The target is Regulator, a protein from Pseudomonadota.

Target sequence: MGKTKSVVAIVDDDAPLLESLENMFESAGYVVRCFSSAAELLSDGRLMDVDVVVTDVGMPAMDGFELCDRVRKMRPRLPVFLITARHEIVDRRRPQAPGGFFRKPFDARELIAAVREALHRASKEDDRED

Starting minibinder sequence: SYPRYSEEIADEIVKIFREVMEESSGGDSDEDSDKAEEKIEKAAEKIAEEVPEISYEEAYRLFTAMFIKLSFYEDLDSDEQKEILKKFLSAV

Backbone model:
Amino acid sequence: MGKTKSVVAIVDDDAPLLESLENMFESAGYVVRCFSSAAELLSDGRLMDVDVVVTDVGMPAMDGFELCDRVRKMRPRLPVFLITARHEIVDRRRPQAPGGFFRKPFDARELIAAVREALHRASKEDDRED
Amino acid sequence: SYPRYSEEIADEIVKIFREVMEESSGGDSDEDSDKAEEKIEKAAEKIAEEVPEISYEEAYRLFTAMFIKLSFYEDLDSDEQKEILKKFLSAV
């Protein structure tokens, strides 16, 4: 149980970035589930099978801020990381979730380190509750 | 379906990206992402001018993805960077 690989959900309608992020997280030792839209992640209970969400903000239909709000209602302790192209948008929608913000362009290793820390923190809270 | 970029266009994309990203040689005191974003903007403008098939918006997203891709690796030499970027461009 504590030895199974964590599952990272990556949500981005930009296929090149989605592919890059998938490869990077897989190389870092994670199971990666890729979604091209927020609606895809939210369908059929798929959100229940992941341990962290990394989502782009600027997506059509449902943007990353709205996705984050929906995830908080369904899984309030699930870490959500927002990736944004604009710092001005970030300033208006400050997340208070255990995840964070990354403004493009970001250092991939910094994102992976932040995700690792969030997953480690979530594991500690689970141990305390049990 | 067809590759998004011909080999000739991909070579030009890689050339321009590397020229702009390496303008401040050394790179050790580039302390914020604002400078990286500024370079990406310059590179996207240059591609949009030189390769009419690629809009500024497409180039900006592409160069952003390329920057992030390279940031995953440590200690890449010039040939390794070119290979990674060419492979990336062939897959998009």

All structures and binding effects here are computed, so experiments might show something different.

What do E74W and V92L do to the starting binder? Both sit in loops, where E74 forms a salt bridge with target R109 and V92 rests on target P16.

Prediction: Computed binding goes down sharply, and the parent sequence, the best design so far, stays. The model cannot place this variant reliably. Tryptophan gives up the charge pairing, which may contribute.

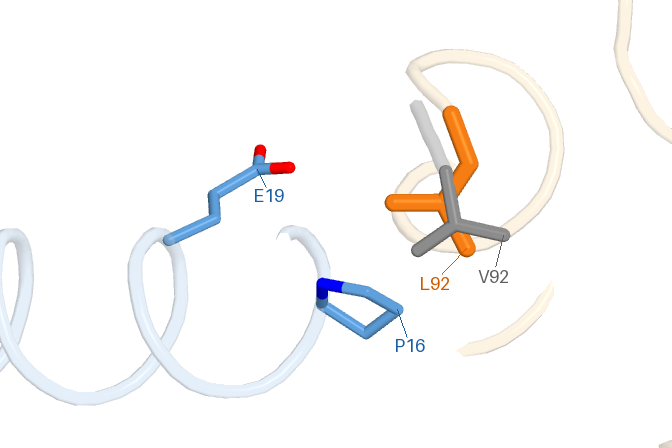
V92L beside target P16 and E19, with the old side chain gray, the new one orange and the target's residues blue. Only one of the repeated predictions is pictured each time, with dashes for its possible hydrogen bonds; a bond that most other predictions lack is treated as absent in the text.

How does the binder respond to F72H and E74D? F72, on helix 3, packs against target M24, S27 and I112, while E74 pairs with target R109.

Prediction: Predicted affinity is much lower, with no dependable binding position. Histidine is probably too polar for this largely greasy patch, and aspartate keeps the charge but shortens its reach.

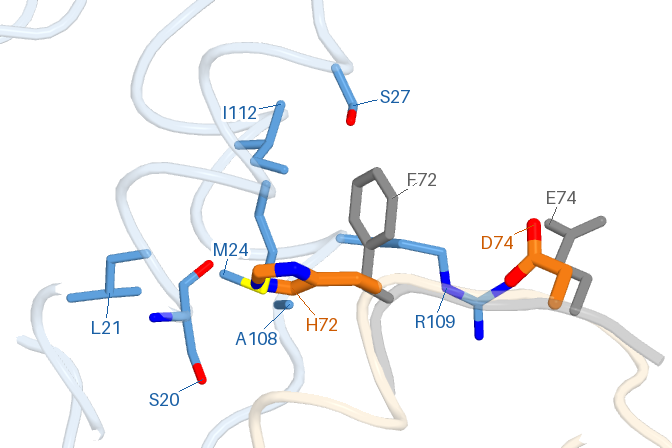
F72H and E74D, overlaid on the parent's pose, near target M24, S27, R109 and I112.

What about E74F with F88L? E74 supplies the salt bridge to target R109, and F88, on helix 4, lies against target P16.

Prediction: Predicted binding is weaker. Both new side chains touch the same partners, but phenylalanine cannot balance arginine's charge, a plausible cost.

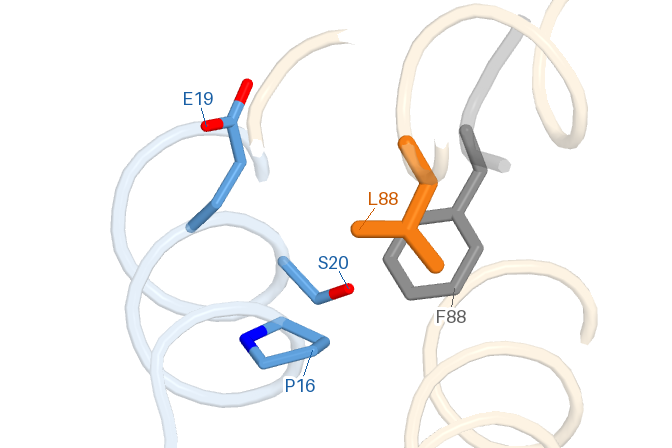
F88L with target P16, E19 and S20.

What follows from A65M and F72R, both on helix 3? A65 sits against target P16 and L17, and F72 covers the target's M24 patch.

Prediction: The pair is predicted to diminish binding greatly, leaving the complex uncertain. Methionine may crowd a tight spot, and arginine brings charge to a mostly nonpolar surface.

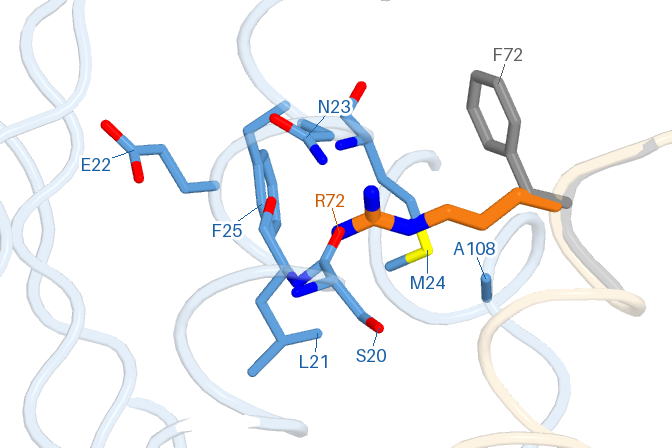
F72R, overlaid on the parent's pose, near target S20, N23 and M24.

How do S33A and S71T fare? S33, on helix 2, only grazes target R103 and P105. S71, on helix 3, packs against target D107 and hydrogen-bonds to the backbone of A108.

Prediction: Computed binding goes up substantially, and this variant becomes the parent sequence. A33 still only brushes P105. T71 keeps serine's contacts and adds a backbone hydrogen bond to R109, while binder T64 leaves P105 and I68 leaves L17. Alanine may steady its helix and threonine may hold its hydroxyl more firmly, but neither change is tested alone.

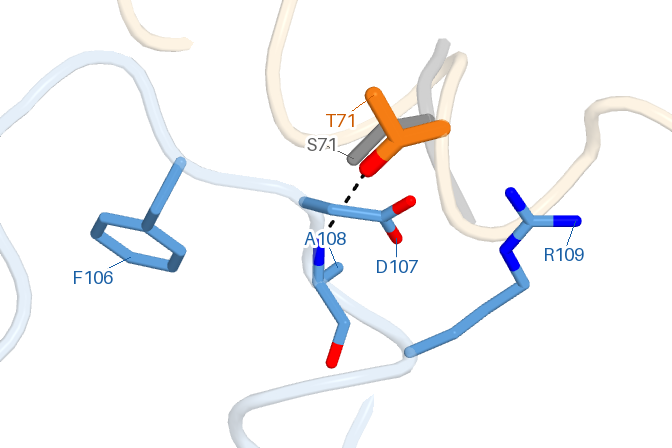
S71T with target F106, D107, A108 and R109.

What happens with A65F and I68L on helix 3? In the new parent, A65 touches target P16 and makes a backbone hydrogen bond to S20. I68 packs against target M24, P105 and F106.

Prediction: Predicted binding is far weaker, and no trustworthy arrangement emerges. A ring may not fit where alanine sits, and leucine branches differently from isoleucine.

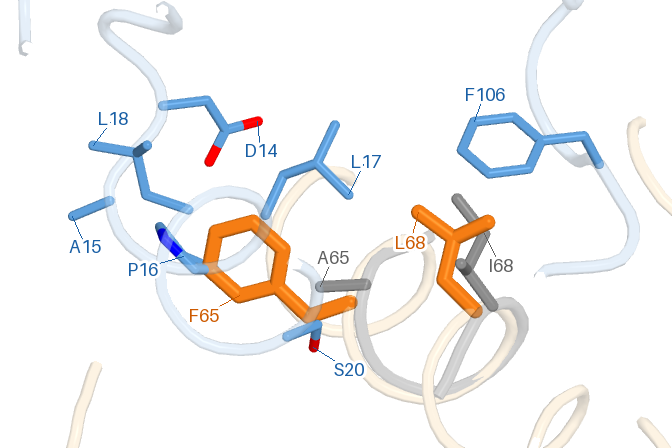
I68L and A65F, overlaid on the parent's pose, near target P16, L17, S20 and F106.

What is the effect of I68V and Y73F, also on helix 3? I68 lies among target M24, P105 and F106, and Y73 hydrogen-bonds to target N23.

Prediction: Predicted affinity is lower. V68 trades P105 for L17, F73 merely rests against N23, and binder D34 loses its salt bridge to target R103. Removing a methyl and a hydroxyl probably costs both packing and polar contact.

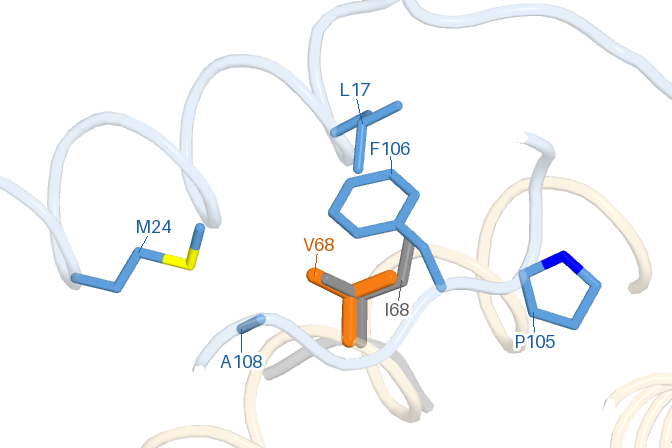
I68V with target L17, M24, P105 and F106.

Does it matter if I68L comes with A65S? The original residues meet the target's M24, P105 and F106 cluster and its P16 and S20, respectively.

Prediction: Computed binding goes down steeply, and the binder's placement is unresolved. The shared I68L is a suspect, although position 65 may dislike both bulk and polarity.

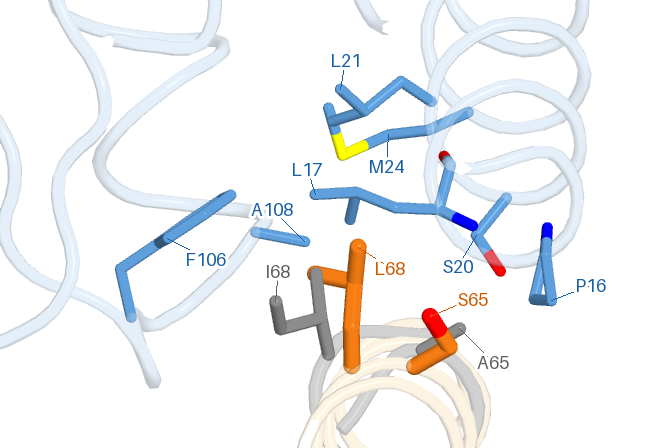
I68L and A65S near target P16, L17, S20, M24 and F106.

What do E41D and L62K bring? E41, on helix 2, has no lasting target contact, and L62, on helix 3, packs against target P16.

Prediction: They are predicted to diminish binding markedly. D41 also stays clear of the target, and K62 hardly reaches P16. Binder A65 loses its bond to S20, I68 leaves M24 and V92 leaves P16. Lysine is probably a poor cover for the nonpolar proline ring.

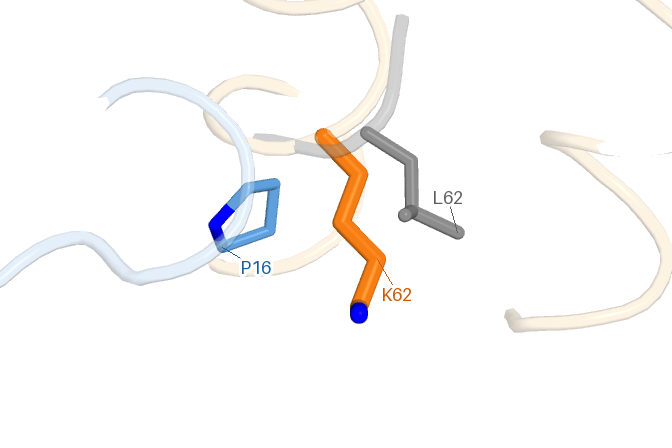
L62K beside target P16.

How does K69L with T71S compare? K69, on helix 3, forms a salt bridge with target E19, touches S20 and hydrogen-bonds to N23. T71 engages target D107, A108 and R109.

Prediction: Predicted affinity is far lower. L69 makes only a backbone hydrogen bond to S20. Binder F88 gains S20, but D34 loses R103 and I68 loses P105. S71 keeps all of threonine's contacts, so the bond to R109 does not require threonine, and the contacts do not reveal which change matters.

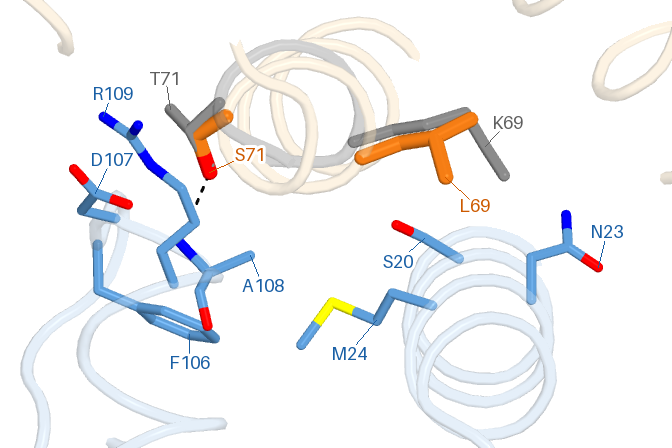
T71S and K69L with target S20, N23, D107, A108 and R109.

What comes of F72I and F88A? F72 covers target M24, S27 and I112, and F88 lies against target P16 and E19.

Prediction: Predicted binding is much weaker, with no clear docking position. Removing both rings probably leaves too little surface against the target's helices.

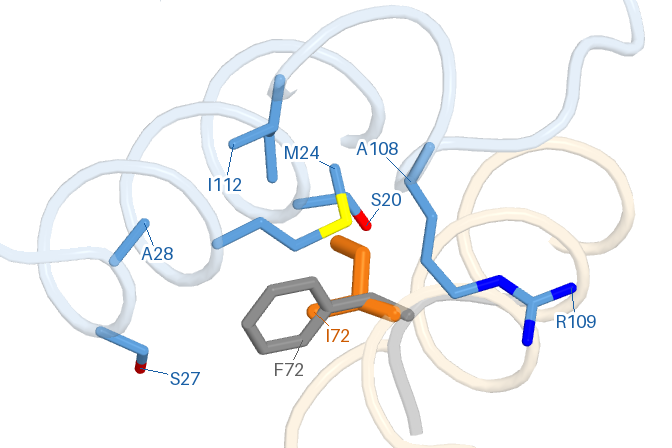
F72I, overlaid on the parent's pose, near target M24, S27, A28 and I112.

And E37T with I68M? E37, on helix 2, forms a salt bridge with target R86 and touches P105, which I68 also contacts along with M24 and F106.

Prediction: Computed binding goes down a long way, and the modelled complex is unreliable. Threonine lacks glutamate's charge and reach, while flexible methionine may fit less snugly than isoleucine.

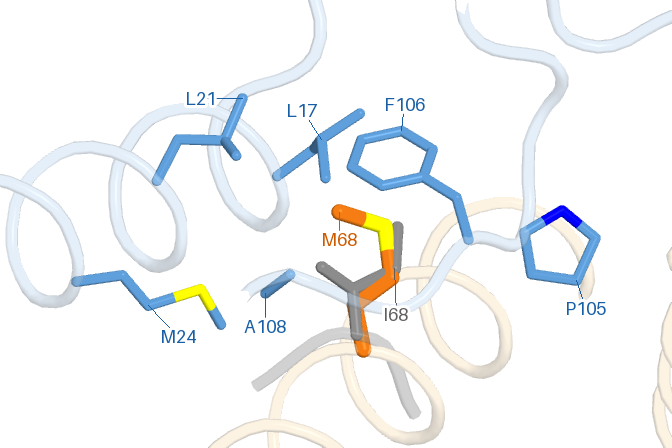
I68M with target L17, M24, P105 and F106.

What if K69Y accompanies T71S? K69 reaches target E19, S20 and N23, and T71 meets target D107 through R109.

Prediction: Predicted affinity is again much lower. Y69 packs against S20 and N23, with a backbone bond to S20 but no salt bridge. Binder E37 leaves P105, and A65 loses its bond to S20. The recurring T71S suggests that threonine's methyl matters, though serine's unchanged contacts do not explain why.

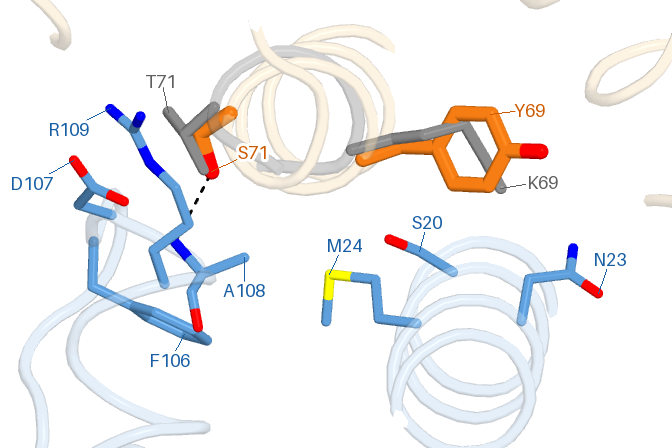
T71S and K69Y with target S20, N23, D107, A108 and R109.

Where do F67V and V92H lead? F67, on helix 3, packs against target P105, and the terminal V92 touches target P16 and E19.

Prediction: The changes are predicted to diminish binding severely, and the model settles on no convincing fit. Both prolines may lose nonpolar cover, one through a smaller partner and the other through a more polar one.

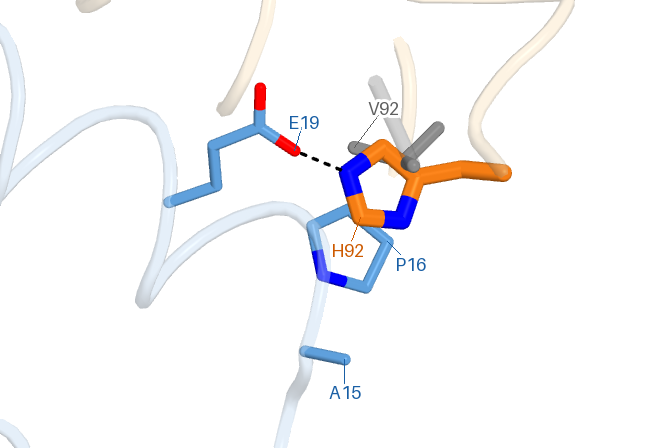
V92H near target A15, P16 and E19.

What results from K69L with F88H? K69 contacts target E19, S20 and N23, while F88 rests on target P16 and E19.

Prediction: Predicted binding is stronger, and this variant becomes the parent sequence. L69 packs against S20, N23 and M24. H88 keeps the ring's contacts and adds hydrogen bonds to S20 and the backbone of P16. Binder F72 gains A28, Y73 packs against N23, D34 switches from R103 to R86, and E37 leaves P105. Histidine may satisfy polar groups while leucine extends the greasy contact. Evidently the E19 salt bridge is dispensable in this combination.

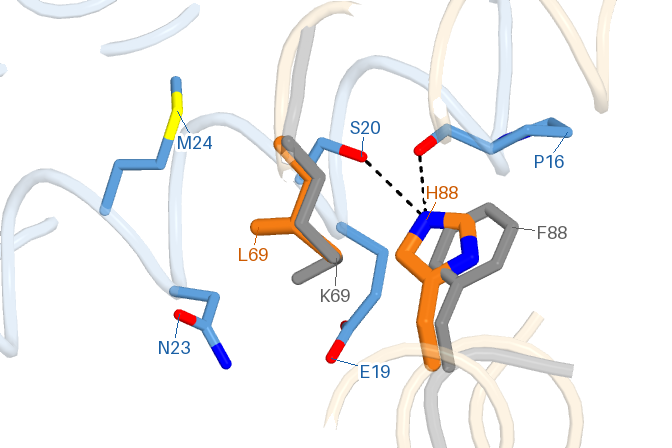
F88H and K69L with target P16, E19, S20, N23 and M24.

How do I68V and E74K affect this parent? I68 contacts target M24, P105 and F106, and E74 pairs with target R109.

Prediction: Computed binding goes down. V68 again swaps P105 for L17, and K74 scarcely meets R109, probably because like charges repel. Binder L69 also loses M24, and F72 loses A28.

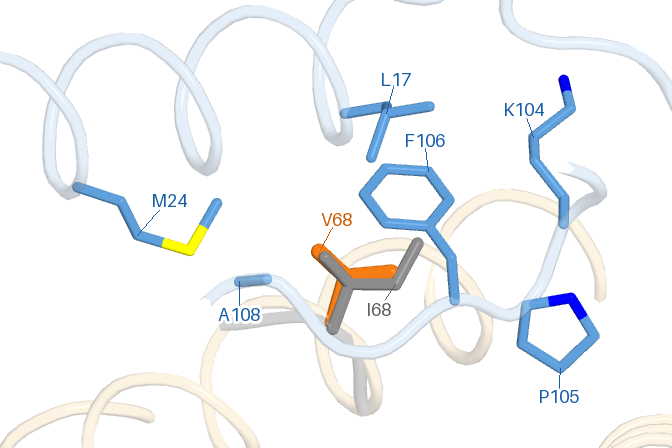
I68V with target L17, M24, P105 and F106.

What do A33F and F72L do? A33 just skims target R86 and P105, while F72 spans target M24, S27, A28 and I112.

Prediction: Predicted affinity is considerably lower. F33 reaches F106 and D107, and binder E37 regains its salt bridge to R86. However, L72 keeps only M24 and I112, and L69 leaves M24. The new contacts may not compensate for thinner coverage of this patch.

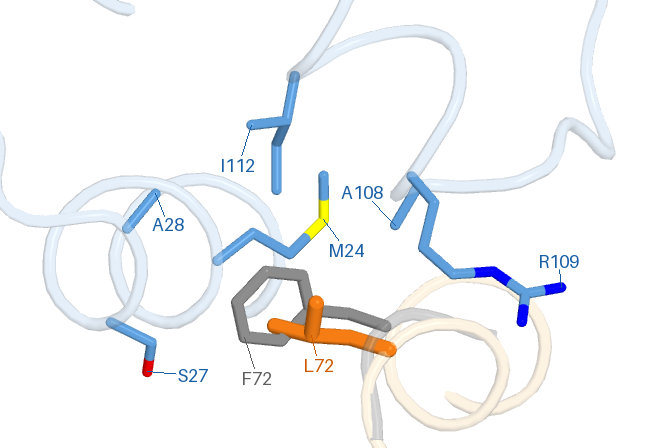
F72L with target M24, S27, A28 and I112.

The best design overall carries S33A, K69L, S71T and F88H, and its predicted binding is far stronger than that of the starting binder.

Final sequence: SYPRYSEEIADEIVKIFREVMEESSGGDSDEDADKAEEKIEKAAEKIAEEVPEISYEEAYRLFTAMFILLTFYEDLDSDEQKEILKKHLSAV

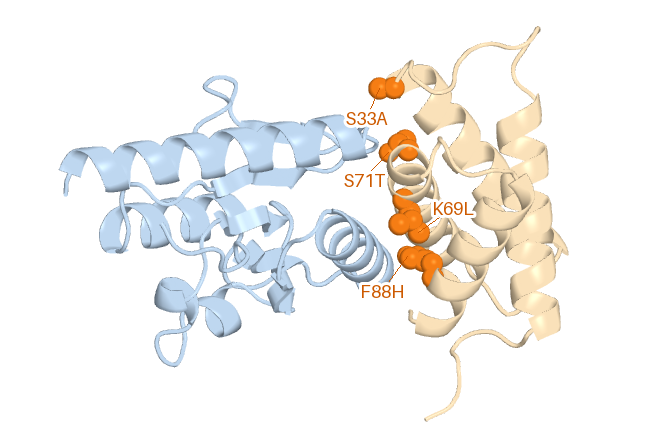
The final complex, with the target pale blue, the binder pale orange and side chains that differ from the start as orange spheres.

The predictions favor a binder whose helix 3 presents a nonpolar face to this target: F72 over M24, S27, A28 and I112, I68 against M24, P105 and F106, and F67 on P105. Small A65 fits beside the target's P16 and L17, with L62 and V92 also covering P16.

Around that core, they favor polar groups with specific partners: T71 at the target's A108 backbone, Y73 at N23, H88 at S20 and the P16 backbone, and acidic side chains facing R86 and R109. Leucine at binder position 69 is favored in the company of H88 and T71.

Changes to avoid, on these predictions, include replacing F72, reshaping I68, enlarging A65, putting lysine at 62 and removing the negative charge at 74. Every change was made as part of a pair, so these single-position preferences remain inferences.